# Mutating a minibinder against a PTS EIIB domain

The target is a PTS EIIB type-2 domain-containing protein from Actinomycetes.

Target sequence: MIQIATVCGMGLGTSMMLANQVRAMCEDAGIAAKVQPVDLGSFKSQPSDIVVTTTAMAKNVEGTKAVVVLIDNLIDKNEVKTKVMAAVDEFNNR

Starting binder: SSNEQVRIVKEFGKKFEAFVRQENIEELQKAGREFRKRFPKYAFYMRFYLKDMVAHIRQGEVKLGLALVENFIGFVSNEIRSQ

Modelled complex:
Amino acid sequence: MIQIATVCGMGLGTSMMLANQVRAMCEDAGIAAKVQPVDLGSFKSQPSDIVVTTTAMAKNVEGTKAVVVLIDNLIDKNEVKTKVMAAVDEFNNR
Amino acid sequence: SSNEQVRIVKEFGKKFEAFVRQENIEELQKAGREFRKRFPKYAFYMRFYLKDMVAHIRQGEVKLGLALVENFIGFVSNEIRSQ
Repeated sequence: MIQIATVCGMGLGTSMMLANQVRAMCEDAGIAAKVQPVDLGSFKSQPSDIVVTTTAMAKNVEGTKAVVVLIDNLIDKNEVKTKVMAAVDEFNNR
Repeated sequence: SSNEQVRIVKEFGKKFEAFVRQENIEELQKAGREFRKRFPKYAFYMRFYLKDMVAHIRQGEVKLGLALVENFIGFVSNEIRSQ
């Protein structure tokens, strides 16, 4: 089961929104994933396979072994889907 | 019934949406407190979503505030239907 973390600099509410979107798209695609919103302080202590965050947070997730997804527009569901599906494919090819 | 609870949740959604569009932080926060009283099971989520709605409004990001409303209401509605 793929472990996916969502991290947003604005707050946990926005991270929860992103997690709900990613979880729904994984379910629709038949992908077995556990999607959890995390704050930045918890992110480094909880290893994940994929991290979904915003472009503004790129430096804050440097050094992770996870596949990093950077979202430019959080309300663009097509962007989120495209980038998350590409990250799942990348993870599965590791 | 689950259908009646979802209907009430969606009525709150219309209030949140209107107050976000108006950038009316005071009434948005009041509506959020009323939601938490009516649906205490989802109070934890409402507090974090509401905080971020307010933050996005203050940064001129009303569309993100509206996206948070839509997402929250969809999430709570789905949770109610799945129980």

All structures and binding effects described here come from computation, not measurement.

## 1. F48H + E61M

Binder F48, on helix 3, rests against target L12 and M16, while binder E61, in a loop, grazes target M10. For F48H + E61M, the predicted consequence is that binding improves.

H48 keeps both partners. Binder M61 and L64 now meet target M10, replacing binder D52, A55 and Q59. Methionine may suit this nonpolar neighbor better than glutamate, but either mutation could supply the gain. This mutant becomes the current lead.

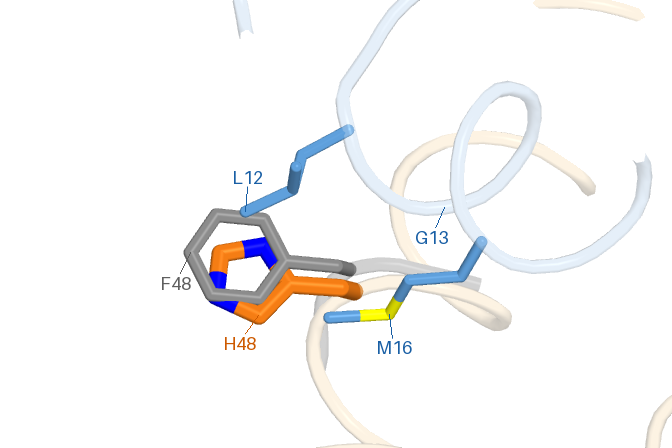
F48H beside target L12, G13 and M16, with the old side chain gray, the new one orange and target residues blue. Only one of the repeated predictions is pictured each time, with dashes for its possible hydrogen bonds; the text goes by what most predictions agree on, which may be fewer bonds.

## 2. D52L + L64M + N71S

Binder D52 hydrogen-bonds to the backbone of target G13 and T14 and to the T14 side chain. On helix 4, L64 touches target M10 and L74, and N71 bonds to target M17 and N20. With these three mutations present, the binder's hold is expected to loosen sharply.

No reliable binding arrangement emerges. Leucine's side chain cannot make aspartate's hydrogen bonds, a plausible cause, though the other mutations may contribute.

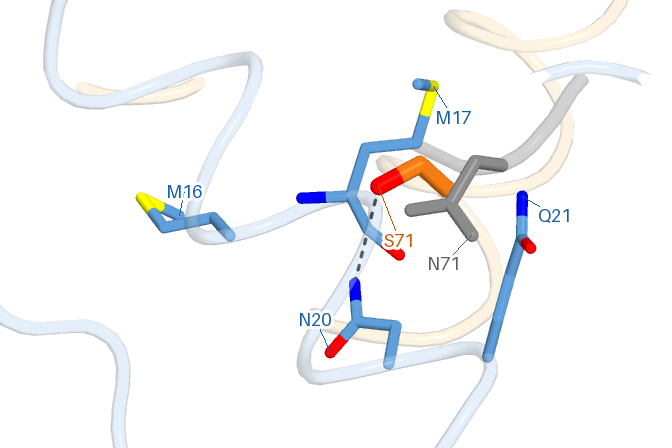
N71S with target M16, M17, N20 and Q21.

## 3. D52N + K63Y + L68V

Binder D52 bonds to target G13 and T14, K63 leans on target I75, and L68 meets target M17. The predicted call is greatly reduced binding.

The binder's placement is uncertain, so contacts cannot identify the cause. The shorter valine might cover target M17 poorly, but no single mutation can be blamed.

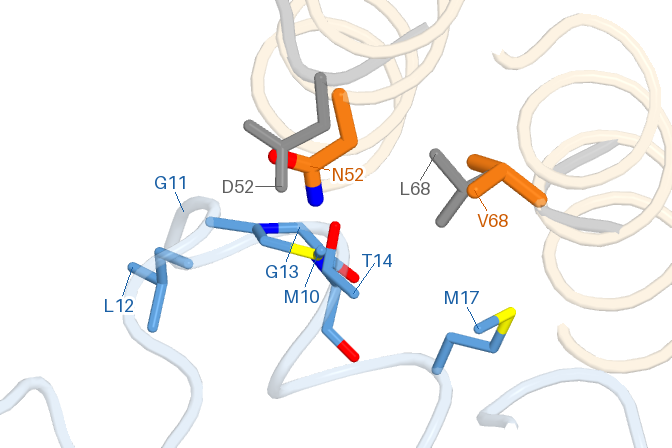
D52N + L68V overlaid on the lead's pose, with target M10 through T14 and M17.

## 4. K63I + N71T

Binder K63 touches target I75, while N71 hydrogen-bonds to target N20 and the M17 backbone. The computed verdict on K63I + N71T is a large loss.

T71 still touches both partners but bonds to neither, perhaps because threonine's polar group has less reach. Target I75 also loses binder A67 and is only brushed by I63.

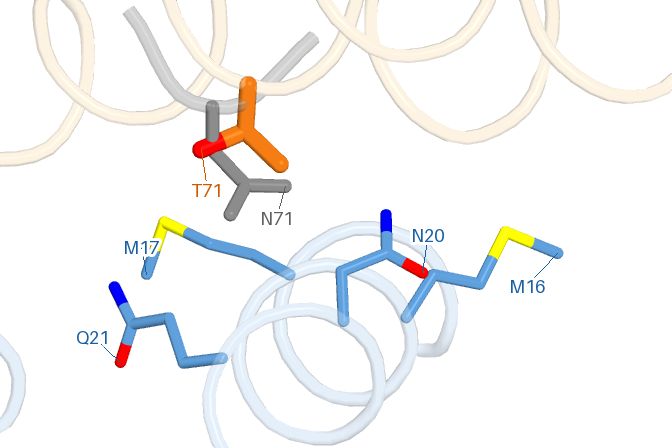
N71T beside target M16, M17, N20 and Q21.

## 5. Q29E + H56Y + E70K

Binder H56 touches target M10 and bonds to target T14. Binder E70 forms a salt bridge with target K77, while Q29, on helix 2, has no lasting contact. On evaluation, the prediction is favorable.

Y56 keeps both interactions, and neither E29 nor K70 steadily engages the target. Target M10 returns to binder D52 and A55 from M61 and L64, and binder A67 eases off target I75. Tyrosine's larger ring may fit the methionine better, although its contribution is not isolated. Despite losing the salt bridge, this mutant becomes the current lead.

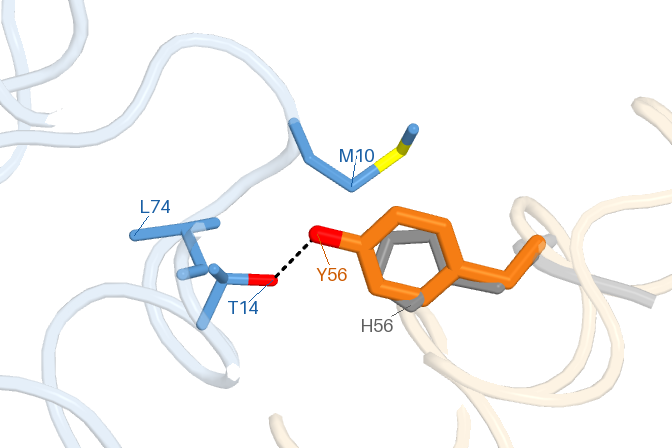
H56Y with target M10, T14 and L74.

## 6. H48Q + F75W

Binder H48 lies against target L12 and M16, and F75, on helix 4, against target N20. The modelled consequence of H48Q + F75W is that binding stays about level.

Both replacements keep their partners, and binder F44 gains target L12. Glutamine and tryptophan appear to be adequate substitutes, but neither is carried forward.

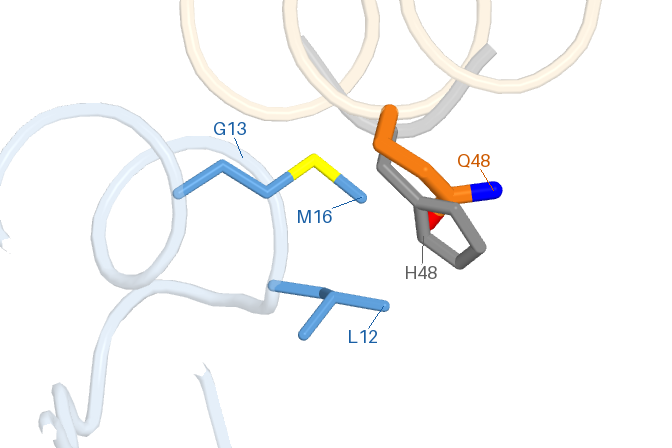
H48Q beside target L12, G13 and M16.

## 7. Y45L + H48T + F75S

Binder Y45 and H48 share target M16, with H48 also reaching target L12, and F75 covers target N20. Once all three are replaced, the predicted grip weakens greatly.

The complex has no dependable structure. Trading three rings for smaller side chains may remove too much packing surface.

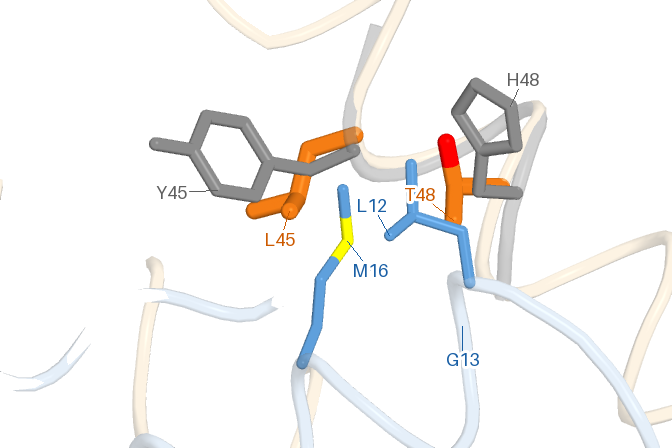
Y45L + H48T superimposed on the lead's pose, with target L12, G13 and M16.

## 8. Y45F + N71F

Binder Y45 contacts target M16, while N71 touches target M17 and bonds to target N20. Here the prediction calls for much weaker binding.

F45 keeps its contact, but F71 meets its partners without a hydrogen bond. Binder F44 and H48 lose target M16, Y49 shifts from target M17 to G13, and Q59 gains target M10. A bulky ring replacing the amide probably disturbs the fit.

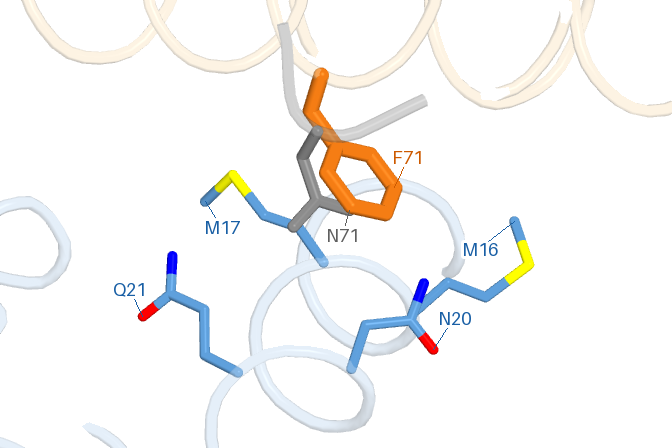
N71F among target M16, M17, N20 and Q21.

## 9. Y45H + D52N

Binder Y45 rests on target M16, and D52 nestles against target M10, G11 and G13 while bonding to G13 and T14. The computed verdict is roughly neutral.

H45 retains its partner. N52 preserves the hydrogen bonds and adds one to the target M10 backbone. This suggests that hydrogen bonding matters more than charge here, and that mutant 3 suffers mainly from K63Y, L68V or both. The current lead stays.

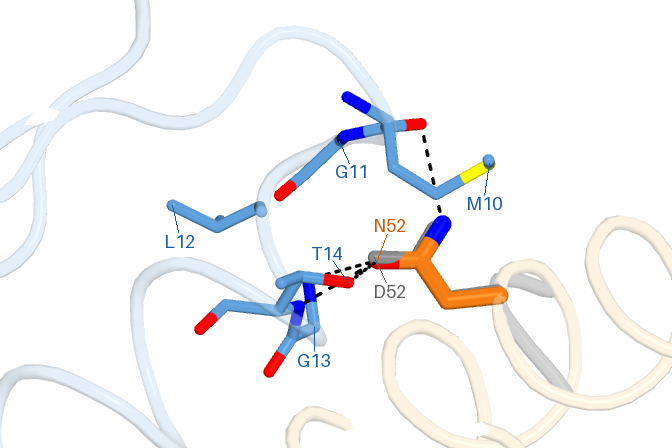
D52N with target M10 through T14.

## 10. A55V + A67E

Binder A55 touches target M10, while A67 skims target M17 and I75. When A55V + A67E is evaluated, the prediction is strongly unfavorable.

V55 keeps target M10, which binder D52 loses. E67 contacts target M17 and I75 and forms a salt bridge with target K77. These added contacts do not explain the loss; crowding or partial burial of a charge might.

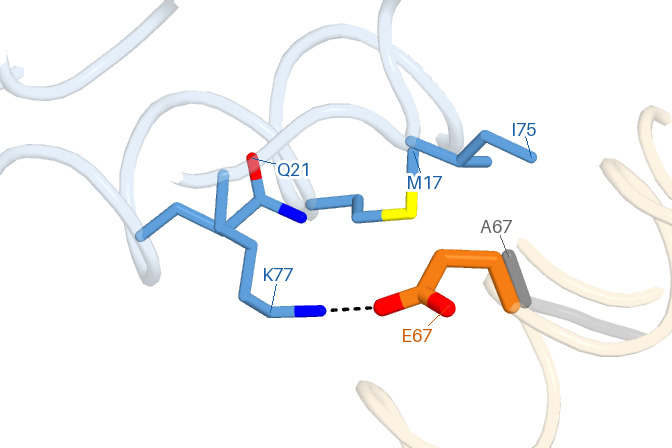
A67E beside target M17, Q21, I75 and K77.

## 11. H48V + Q59W

Binder H48 covers target L12 and M16, and Q59 only just reaches target M10. The expected consequence of mutating both is far poorer binding.

V48 sits against target G13 and T14 instead. W59 engages target M10 as binder D52 and A55 lose it, and binder F44 leaves target M16. The binder seems to shift, possibly to accommodate tryptophan.

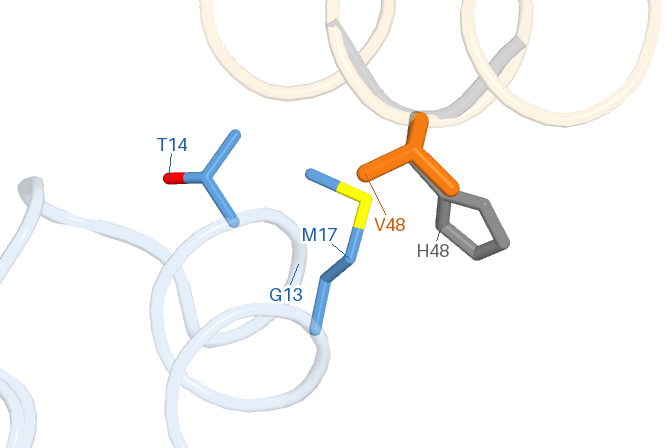
H48V with target G13, T14 and M17, the earlier binder overlaid on the new pose.

## 12. D52S + A55Q

Binder D52 and A55 both touch target M10, and D52 also bonds to target G13 and T14. With D52S + A55Q in place, the hold is predicted to loosen.

S52 bonds to the backbone of target M10, G13 and T14, but loses the T14 side-chain bond and the packing against M10 and G11. Q55 keeps target M10, and binder Y56 gains packing on target T14. Serine may be too small to replace aspartate fully, though Q55 could also cost something.

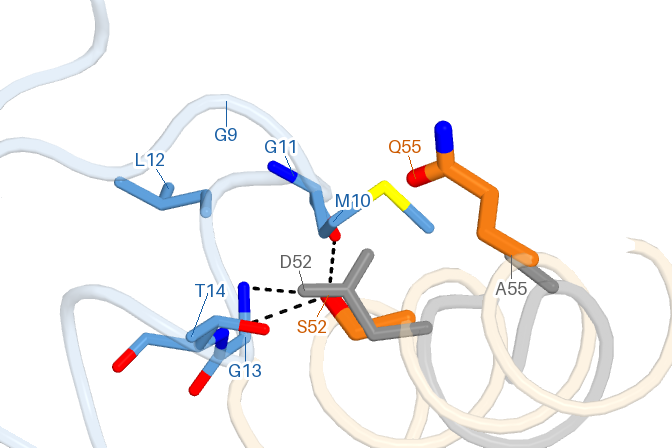
D52S + A55Q along target G9 through T14.

## 13. Y49E + Y56M

Binder Y49 spans target M16 and M17, bonding to the M17 backbone and N20. Binder Y56 links target M10 and T14. The computed call is severely reduced binding.

No convincing bound position is found. Losing two side chains that each combine packing with hydrogen bonding is the likely reason.

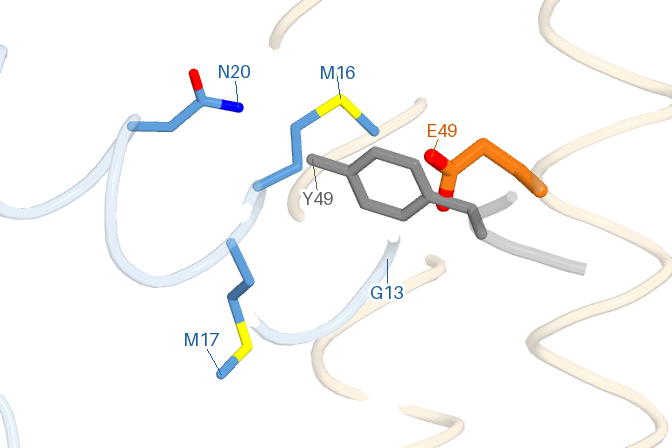
Y49E with target G13, M16, M17 and N20.

## 14. F44Y + F75L

Binder F44 contacts target M16, and F75 contacts target N20. For this pair, the predicted verdict is a loss.

Y44 keeps its partner, whereas L75 hardly reaches target N20. Since tryptophan is tolerated in mutant 6, position 75 may need a large ring, although the new hydroxyl at 44 could also matter.

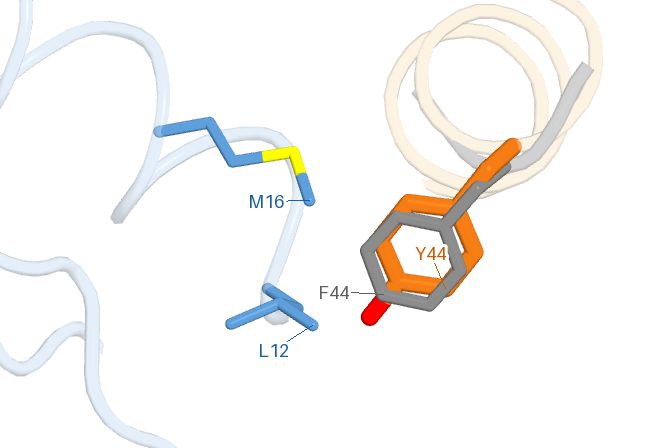
F44Y beside target L12 and M16.

## 15. Y49V + L68P + N71H

Binder Y49, L68 and N71 all touch target M17, and Y49 and N71 bond to target N20. The modelled effect on binding is highly unfavorable.

The binder cannot be placed with confidence. Proline probably disrupts helix 4, and valine lacks tyrosine's reach and hydroxyl, but the three effects cannot be separated.

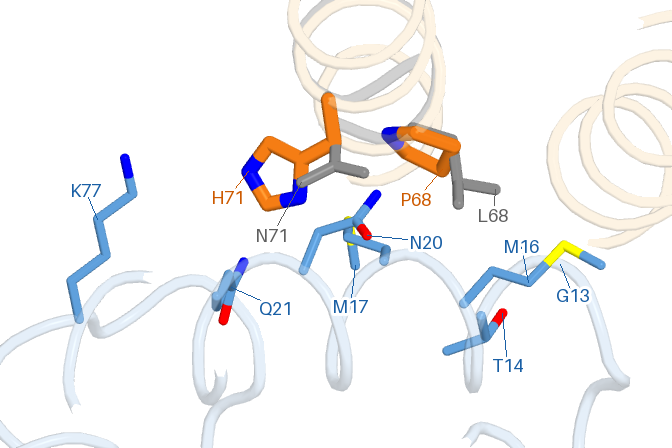
L68P + N71H laid onto the lead's pose, with target residues including M16, M17, N20 and Q21.

## 16. H48Y + D52E

Binder H48 meets target L12 and M16, while D52 bonds to target G13 and T14. The predicted consequence of enlarging both is much worse binding.

E52 keeps those bonds and adds one to the target L12 backbone. However, binder Y48 and F44 lose target M16, and Y49 loses its packing on target M17 and its bond to N20. New contacts, from binder Y49 to target G13 and F75 to target M16, suggest that the extra bulk displaces the interface.

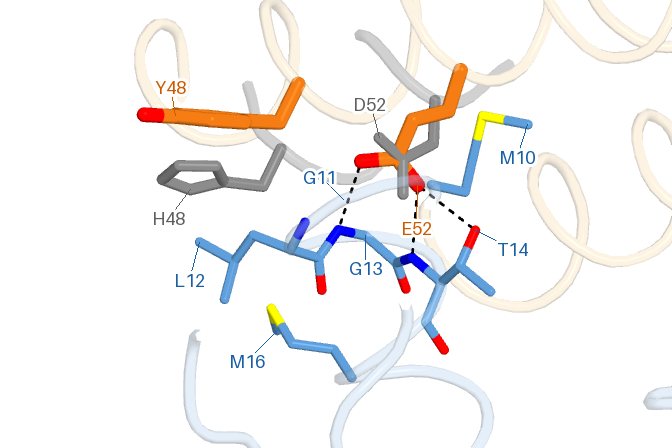
H48Y + D52E with target M10 through T14 and M16.

## What the target wants

The best design is mutant 5, carrying Q29E + F48H + H56Y + E61M + E70K. It is predicted to bind far better than the starting binder, with a confidently modelled interface.

Final binder: SSNEQVRIVKEFGKKFEAFVRQENIEELEKAGREFRKRFPKYAFYMRHYLKDMVAYIRQGMVKLGLALVKNFIGFVSNEIRSQ

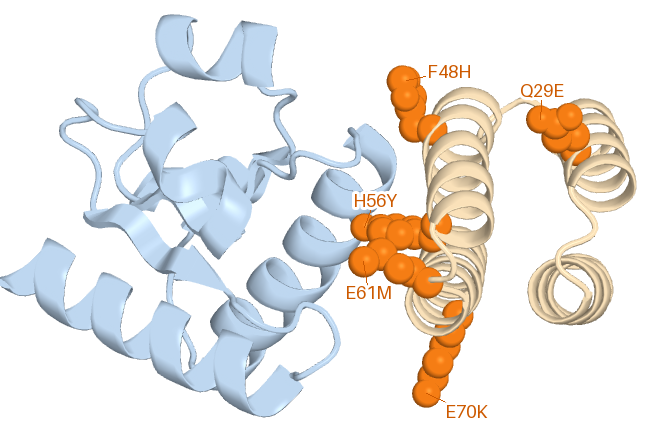
The final complex, with the target pale blue, the binder pale orange and side chains that differ from the start as orange spheres.

The predictions favor a compact hydrogen-bonding residue at binder position 52, aspartate or asparagine, facing the start of the target helix at G13 and T14. Around it they favor tyrosines that both pack and bond: Y56 for target M10 and T14, and Y49 for target M16, M17 and N20. Binder N71 supplies another bond to target N20, and every mutant replacing it fares far worse, though always alongside other mutations.

The target's nonpolar surface appears best covered by rings at binder 44 and 45 over target M16, histidine or glutamine at 48 beside target L12, L64 against target L74 and I75, and L68 against target M17. A large aromatic at binder 75 suits target N20.

The predictions discourage stripping away these rings, adding bulk at binder 52, 55, 59 or 67, and placing proline in helix 4. A salt bridge to target K77 appears neither necessary nor sufficient for better predicted binding.